Reshaping a nanobody against a bacterial Apple domain

The starting design was a 122-residue nanobody that sat against the strands and loops of an Apple domain-containing protein from Gammaproteobacteria, touching it with all three CDR loops and part of its framework. Structures and binding outcomes here were all computed, not measured.

Target sequence: MFKLNSLIALFAFSIFAVEADTLNFEMKEDISLSGKIATVKTSSKYKSVAGCAALCESKNSCAAFVLNTKAGSCSILKTVTKESTKKGSTSGIKS

Starting nanobody: QVQLVESGGGLVQAGGSLRLSCAASGSITSFDNMGWYRQAPGKQRELVAVITSLGFGIYADSVEGRSTISSDNAKNTVYLQLSSLKPEDTAVYYCNAEDDDDDDDSDANLYWGQGTQVTVSS

The predicted pose of the binder on its target:
């Protein structure tokens, strides 16, 4: 009488849901970006990572965004030339 | 209905300094931000600096380290101090104000001044 106890545990890699607004970005915490700024938005809907990322995604010419929570600003960049450490800034470079 | 009036432009030697002023007809604390833009002949208008409602300046790379944006809320005035001026800074400088606080009419949120000429001679 042959017993085959094969327990194949499929490891379901639980991918944490990435915020839909940041899926196309390489996200960088406490980093600011230098480059050509297209626009700076400071209204309430752009003072979040999701809102700032969505604004950048809405523009084909956007290469990156910088959310500066100390300044209360969302900067939309056409180019990226340098990264720098800046506590309180969250940046995303479009992939 | 808000009016913005720039002043302080003029002719200056390279290496010199200017302070531009933007006087608003109403309280500047009601705007989300104010800023300075410039347009050189044959070029697109470009951002120079923005001051946020928290008093922070955000600067274009071309003027970073040699410009300061500030405000005087009691005088309803925003200033742009430019130093170490270069011939490439020659442009008409425009003041801008933005009011984009979740209103239904986002396109009516931008106010522009008439501009002030800055000319930097070598």
């Amino acid at each position: 009488m042959f017993k085959l106890n094969s327990l194949i545990a499929l490891f379901a890699f639980s991918i944490f849901a990435v915020e839909a607004d940041t899926l196309n970005f390489e996200m960088k915490e406490d980093i600011s970006l230098s480059g050509k700024i297209a626009t700076v938005k400071t209204s309430s809907k752009y003072k979040s990572v999701a809102g700032c990322a969505a604004l950048c995604e809405s523009k084909n010419s956007c290469a990156a965004f910088v959310l500066n929570t100390k300044a209360g600003s969302c900067s939309i960049l056409k180019t990226v030339t340098k990264e720098s450490t800046k506590k309180g800034s969250t940046s995303g470079i479009k992939s | 209905q808000v009016q913005l009036v720039e002043s302080g432009g003029g002719l200056v030697q390279a290496g010199g300094s200017l302070r531009l002023s933007c006087a608003a007809s109403g309280s500047i604390t009601s705007f989300d931000n104010m800023g300075w833009y410039r347009q050189a002949p044959g070029k697109q208008r470009e951002l120079v600096a923005v001051i946020t409602s928290l008093g922070f300046g955000i600067y274009a790379d071309s003027v970073e380290g040699r410009s300061t944006i500030s405000s005087d809320n009691a005088k309803n005035t925003v200033y742009l101090q430019l130093s170490s001026l270069k011939p490439e800074d020659t442009a008409v400088y425009y003041c801008n104000a933005e009011d984009d606080d979740d209103d239904d009419d986002s396109d009516a949120n931008l106010y522009w001044g008439q501009g002030t000429q800055v000319t930097v001679s070598s």

Residues are numbered sequentially along each chain, without an antibody numbering scheme. In the nanobody's CDR1, Asp32 and Asn33 hydrogen-bonded to the target's Thr42. Framework Leu47 and CDR2 residues Val50 and Ile58 gathered around the target's Val40, while Thr52 and Phe56 lay against its Ala71. Framework Glu46 and Asp61 met the target's Lys36 and Gly35, and in the acidic CDR3, Glu98 and Asp102 reached its Lys41 and Ser44. Each candidate made replacements in the working design, the best nanobody so far, and was compared with it.

The first candidate, with Asn33 to Tyr in CDR1 and Leu54 to Asp in CDR2, was a far weaker predicted hit than the working design. Asn33 had bonded to and rested against the target's Thr42, while Leu54 only grazed the loop from Lys70 to Gly72. No reliable pose emerged, and either the bulky ring or the new charge could have been responsible.

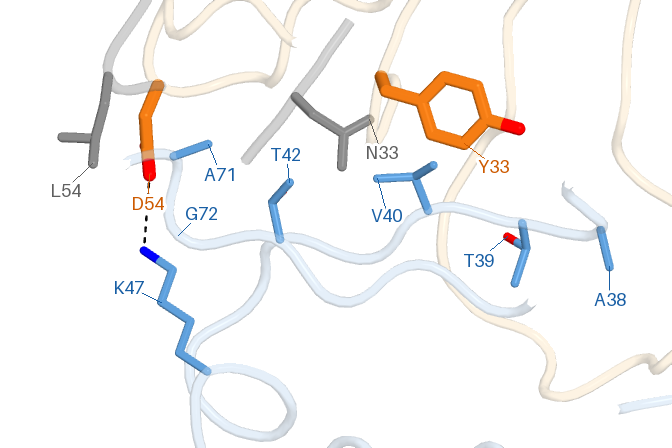
Asn33 to Tyr and Leu54 to Asp near the target's Val40, Thr42 and Ala71, with old side chains gray, new ones orange and target residues blue. Only one of the repeated predictions is pictured each time, with dashes for its possible hydrogen bonds; the text goes by what most predictions agree on, which may be fewer bonds.

Where Ser106 to Asp was made in CDR3, predicted affinity was about preserved. The serine had no lasting contact, and the aspartate formed a salt bridge with the target's Lys59. Exposed charge pairs often gain little over their interactions with water, which may explain the tie. The working design kept its serine.

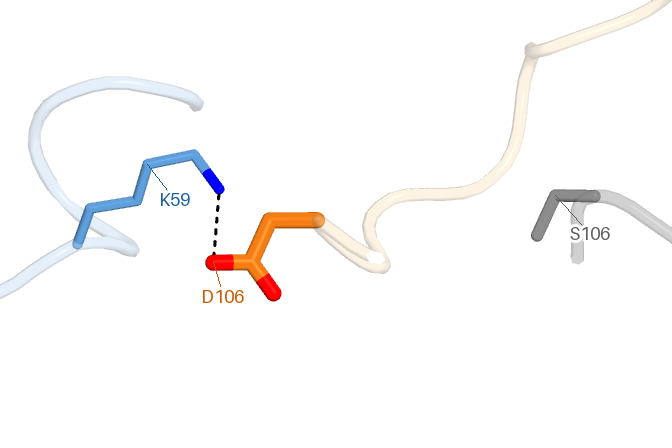
Ser106 to Asp beside the target's Lys59, with the old binder laid onto the new pose.

Introducing Ile58 to Asn in CDR2 and Asp102 to Ala in CDR3 sharply lowered predicted affinity. Ile58 had packed against the target's Val40 and Ser73, and Asp102 had hydrogen-bonded to Ser44. The candidate gave up both a hydrophobic side chain and a bonding group, and could not be placed with confidence.

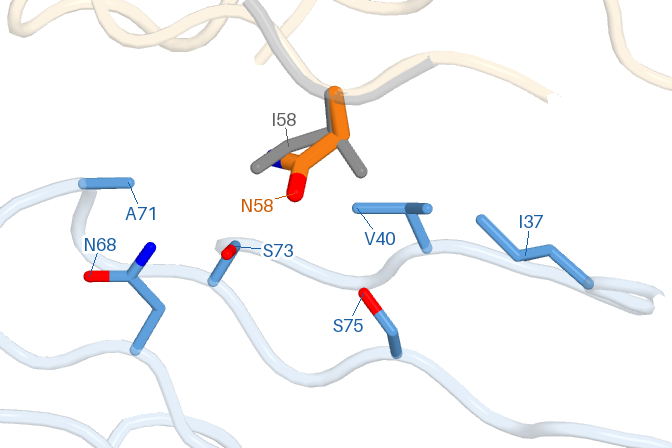
Ile58 to Asn near the target's Ile37, Val40 and Ser73, with the variant laid onto the earlier pose.

With Ile58 to Met and Tyr59 to Leu, both in CDR2, the complex was expected to be much less stable. Methionine kept position 58 hydrophobic but was longer and unbranched, and Tyr59 had only brushed the target's Ile37. The pose became uncertain, with no way to divide the blame.

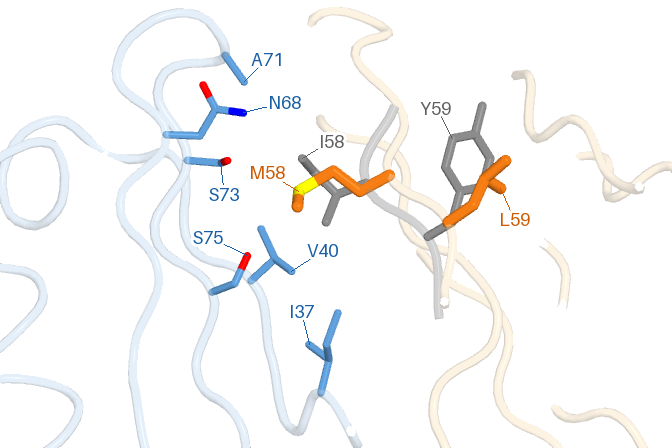
Ile58 to Met and Tyr59 to Leu near the target's Ile37, Val40 and Ser73.

When Ile58 to Tyr was made alone, predicted recognition of the target deteriorated badly. Again there was no dependable pose, but this time the loss belonged to one position. The space beside the target's Val40 and Ser73 probably suited a compact, branched side chain better than a broad ring.

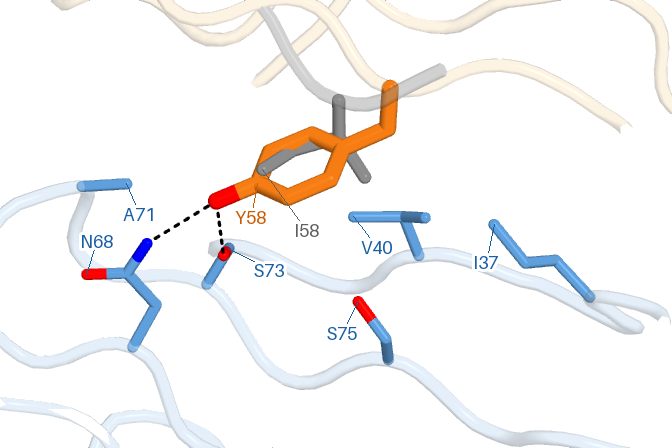
Ile58 to Tyr facing the target's Ile37, Val40 and Ser73.

The candidate with Phe56 to Asn and Tyr59 to Met in CDR2 was a much weaker hit in the modelling. Phe56 had covered the target's Lys70 and Ala71, and a small amide offers little of that nonpolar surface. This may be why the pose was lost, although Tyr59 changed too.

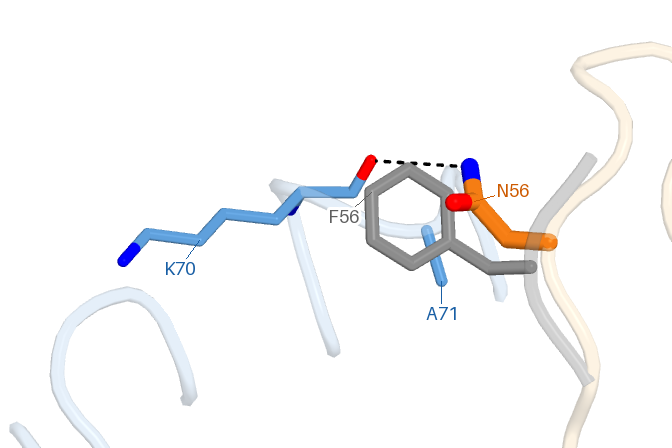
Phe56 to Asn beside the target's Lys70 and Ala71.

Where Val50 to Pro and Leu54 to Arg were made in CDR2, computed affinity fell steeply. No convincing placement remained. Proline could have distorted the backbone that held Val50 against the target's Val40, or arginine could have been repelled by the target's nearby Lys70.

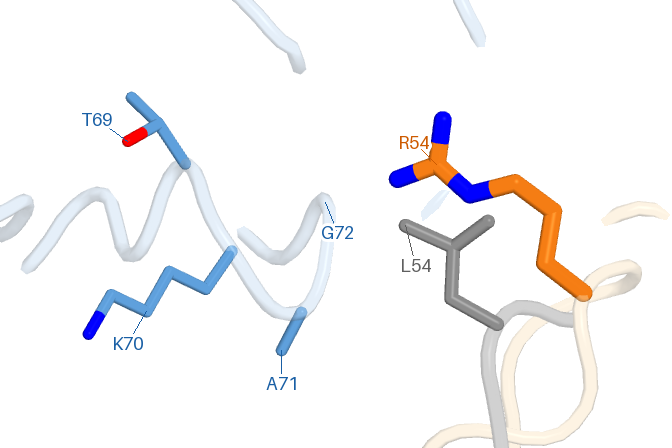
Leu54 to Arg beside the target's loop from Thr69 to Gly72.

Introducing Asp32 to Glu in CDR1 and Asp100 to Arg in CDR3 greatly lowered predicted affinity. Glu32 still bonded to the target's Thr42 and added a hydrogen bond to the backbone of Ser43, while Arg100 lost the aspartate's faint touch on Ser43. Elsewhere, the nanobody's Asn33 stopped packing against Thr42, its Thr52 stopped packing against Ala71, and its Asp102 let go of Ser44. A local gain seemed to come with wider loosening, and a positive charge may have been unwelcome on this lysine-rich face.

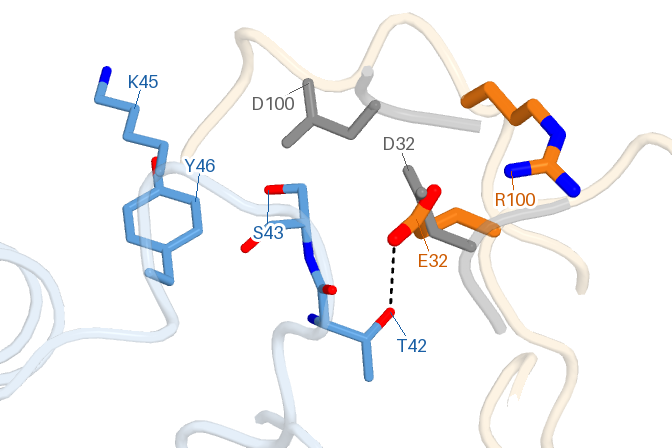
Asp32 to Glu and Asp100 to Arg near the target's Thr42, Ser43, Lys45 and Tyr46.

With Ser53 to Gly in CDR2 and Asp105 to Glu in CDR3, the complex was predicted to be more stable. Ser53 had just reached the target's Lys47, but Gly53 held no steady contact, and neither acid at 105 did. The contacts did not explain the gain. Both replacements entered the working design.

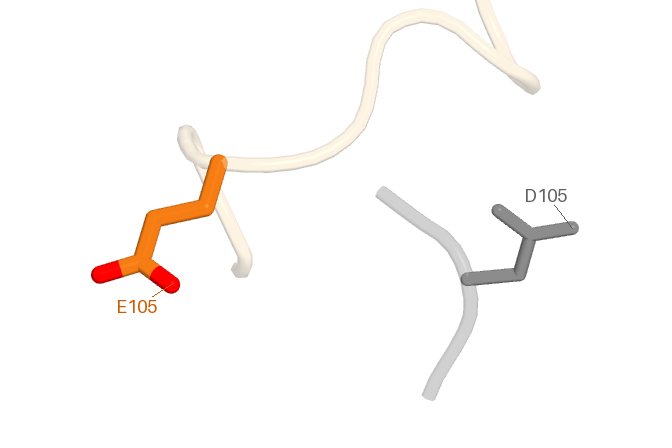
Asp105 to Glu, with the old binder laid onto the new pose and no target residue close enough to draw.

When Ile58 to Arg was made, modelled recognition deteriorated severely. A long, charged side chain replaced the hydrocarbon that had rested on the target's Val40, and no trustworthy pose was found. Like tyrosine, arginine was probably too large and too polar for the spot.

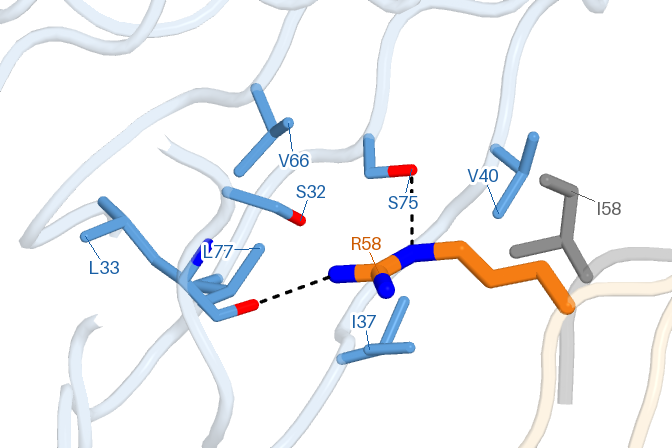
Ile58 to Arg near the target's Ile37, Val40, Val66 and Leu77.

The candidate with Asp104 to Trp in CDR3 was a far weaker predicted hit. The aspartate had no steady partner, whereas tryptophan packed against the target's Tyr46, Leu55 and Lys59. The added contacts did not account for the result. Perhaps losing a negative charge near the target's lysines cost more than the ring returned.

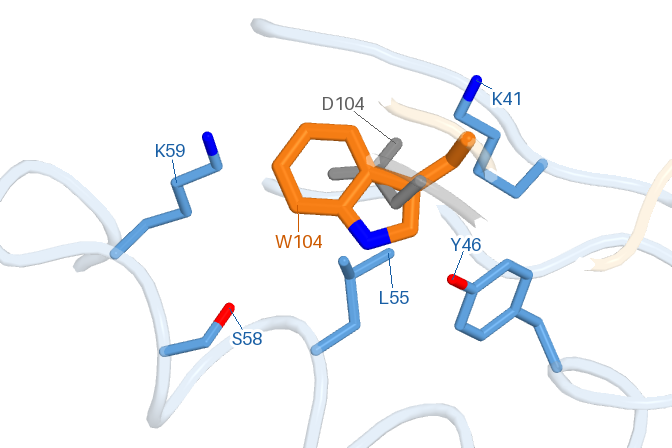
Asp104 to Trp among the target's Lys41, Tyr46, Leu55 and Lys59.

Where Tyr59 to Asn in CDR2 and Asp104 to Pro in CDR3 were made, predicted affinity declined. Asn59 skimmed the target's Ile37 as tyrosine had, and Pro104 lightly touched Lys45. The nanobody's Leu47 gained packing against Ile37, and its Asp100 and Ser106 engaged Lys45, but its Ile58 left Ser73. The rearrangement evidently did not pay off, though neither replacement could be singled out.

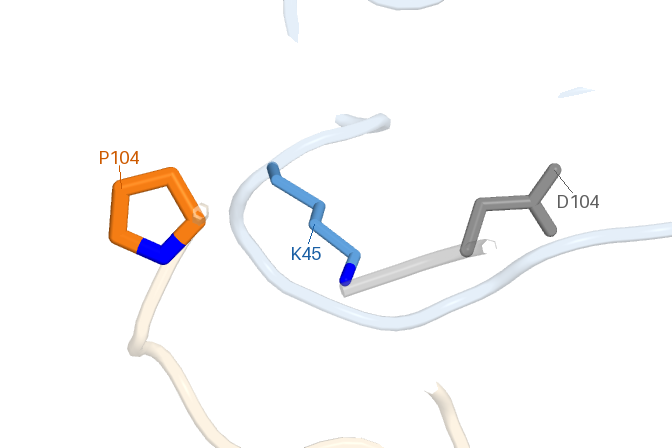
Asp104 to Pro near the target's Lys45, with the old binder laid onto the new pose.

Introducing Phe56 to Tyr in CDR2 raised predicted affinity. The new ring packed against the target's Lys70 and Ala71 just as the old one had. Its hydroxyl may have suited a partly exposed site, but no new hydrogen bond appeared to explain the improvement. Tyr56 joined the working design.

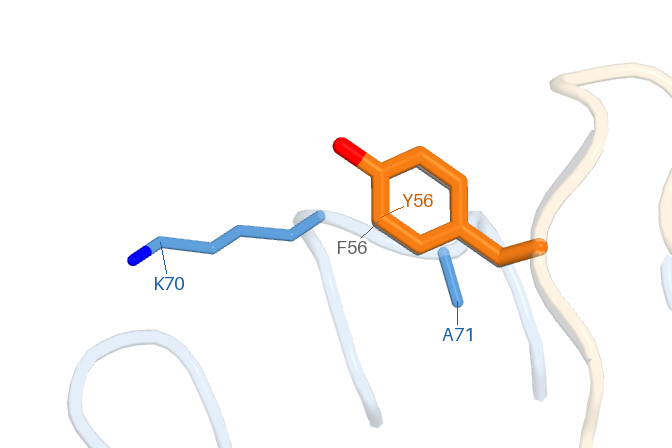
Phe56 to Tyr against the target's Lys70 and Ala71.

With Leu54 to Asp and Ile58 to Trp in CDR2, the modelled complex was far less stable. Its pose was unresolved. An even larger ring beside the target's Val40 fitted the earlier pattern of crowding at 58, but the aspartate near Ala71 may also have contributed.

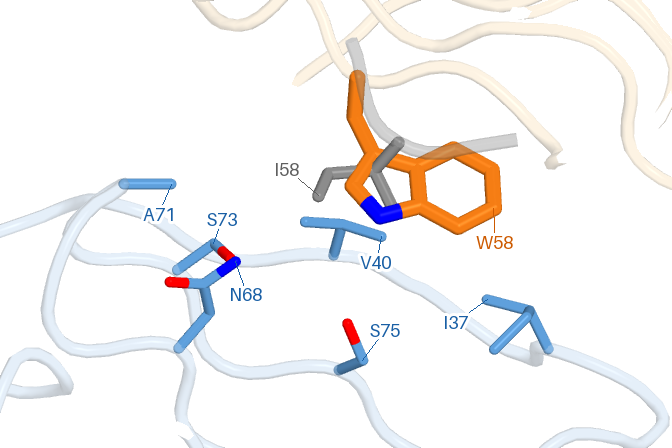
Ile58 to Trp facing the target's Ile37, Val40 and Ser73.

When Asp32 to Thr was made in CDR1, predicted recognition worsened. Threonine kept the backbone hydrogen bond to the target's Thr42 and added side-chain bonding and packing there, but it no longer leaned on Ser43. A closer hold on Thr42 was apparently not enough to offset what the aspartate had offered.

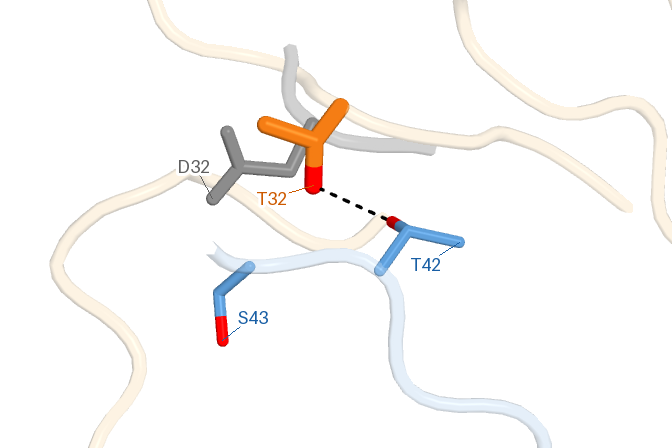
Asp32 to Thr beside the target's Thr42 and Ser43.

The candidate with Leu54 to Phe in CDR2 was expected to be a much weaker hit. Leucine had only skirted the target's Lys70, Ala71 and Gly72, and phenylalanine made no steady contact. So slight a change in contacts left the large loss unexplained, though the shape of the loop may have mattered.

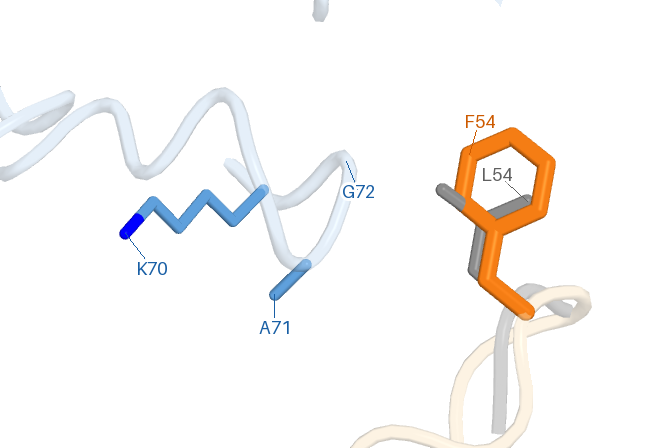
Leu54 to Phe near the target's Lys70, Ala71 and Gly72.

Where Asn33 to Arg in CDR1 and Ile58 to Leu in CDR2 were made, computed affinity dropped heavily. Arg33 bonded to the backbone of the target's Val40 instead of to Thr42, and Leu58 traded Val40 and Ser73 for Ala71. The nanobody's Asp32 and Thr52 also lost their packing against Ser43 and Ala71, respectively. Either replacement could have pushed the interface out of register.

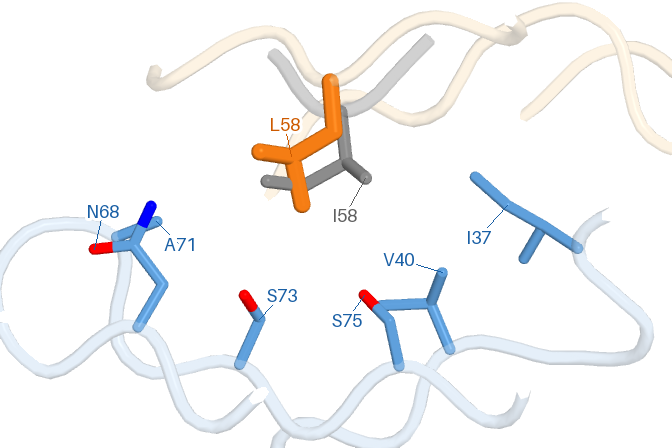
Ile58 to Leu near the target's Val40, Ala71 and Ser73.

Introducing Asn33 to Tyr in CDR1 and Asp102 to Pro in CDR3 cut predicted affinity drastically. Asn33 had held the target's Thr42, and Asp102 by now rested against Lys45. As in the earlier Tyr33 candidate, no credible pose resulted. The ring may have been too bulky, but it was never tested alone, and proline also removed a charge and constrained CDR3.

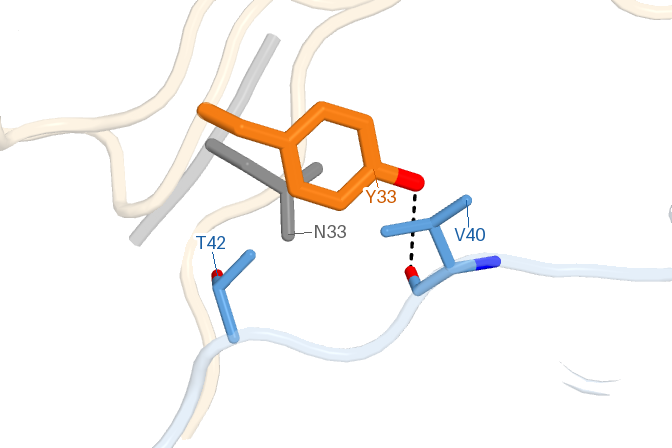
Asn33 to Tyr beside the target's Val40 and Thr42.

With Asp32 to Pro and Asn33 to Leu in CDR1, the complex was predicted to be more stable. Both hydrogen bonds to the target's Thr42 disappeared: Pro32 only grazed it, and Leu33 packed against Val40. The nanobody's Thr52 released Ala71 and its Ile58 left Ser73, while its Leu47 settled on Ile37 and its Asp61 gained hydrogen bonds to Thr81 and, backbone to backbone, Gly35. Fuller hydrophobic cover of Val40 plausibly helped, though the credit belonged to the pair. Both replacements were kept.

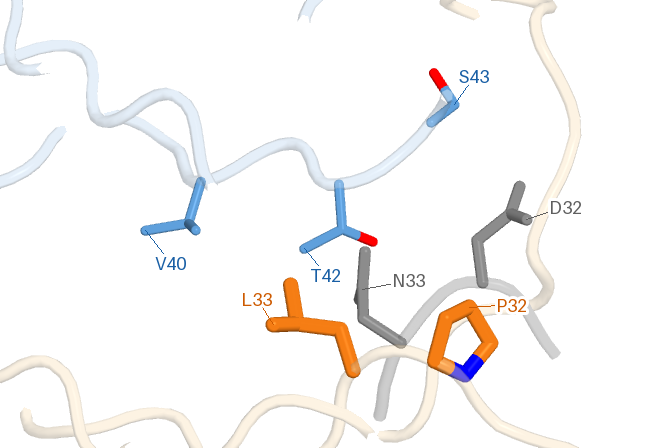
Asn33 to Leu and Asp32 to Pro near the target's Val40, Thr42 and Ser43.

That candidate was the best overall, carrying Pro32, Leu33, Gly53, Tyr56 and Glu105. It had a confidently modelled interface and was predicted to bind far better than the starting design.

Final nanobody: QVQLVESGGGLVQAGGSLRLSCAASGSITSFPLMGWYRQAPGKQRELVAVITGLGYGIYADSVEGRSTISSDNAKNTVYLQLSSLKPEDTAVYYCNAEDDDDDDESDANLYWGQGTQVTVSS

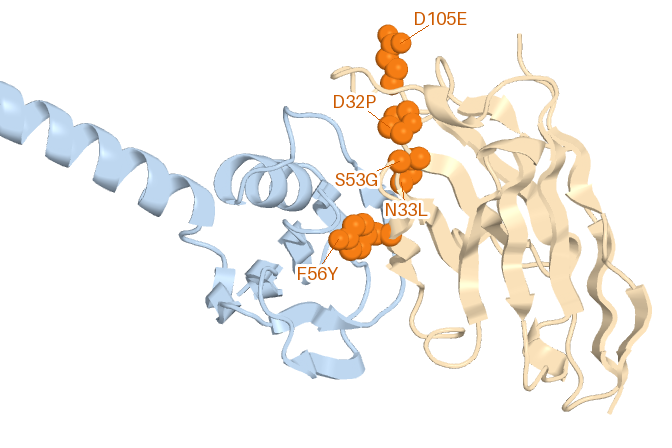
The whole final complex, with the target pale blue, the binder pale orange and side chains that differ from the start as orange spheres.

The predictions favored a binder that surrounded the target's Val40 with modest aliphatic side chains, here Leu33, Val50 and Ile58, while Leu47 covered the target's Ile37. Against the target's Lys70 and Ala71 they favored an aromatic ring at 56, with tyrosine ahead of phenylalanine. The hydrogen bonds from CDR1 to Thr42 proved dispensable when Pro32 and Leu33 came together.

Around that core, the favored design placed acidic side chains. Its Asp61 held the target's Ser34, Gly35 and Thr81, and its Glu64 also bonded to Ser34. In CDR3, Glu98 formed a salt bridge with the target's Lys41, Asp104 bridged to both Lys41 and Lys59, and Asp102 met Ser43 and Lys45.

The predictions argued most firmly against replacing Ile58, especially with a large or charged residue, and against phenylalanine at 54 or tryptophan at 104. Every candidate that added an arginine, put tyrosine at 33, replaced Tyr59 or removed a CDR3 negative charge also fared worse, although most of those replacements came in pairs. Extra contacts alone did not ensure better predicted binding to this target.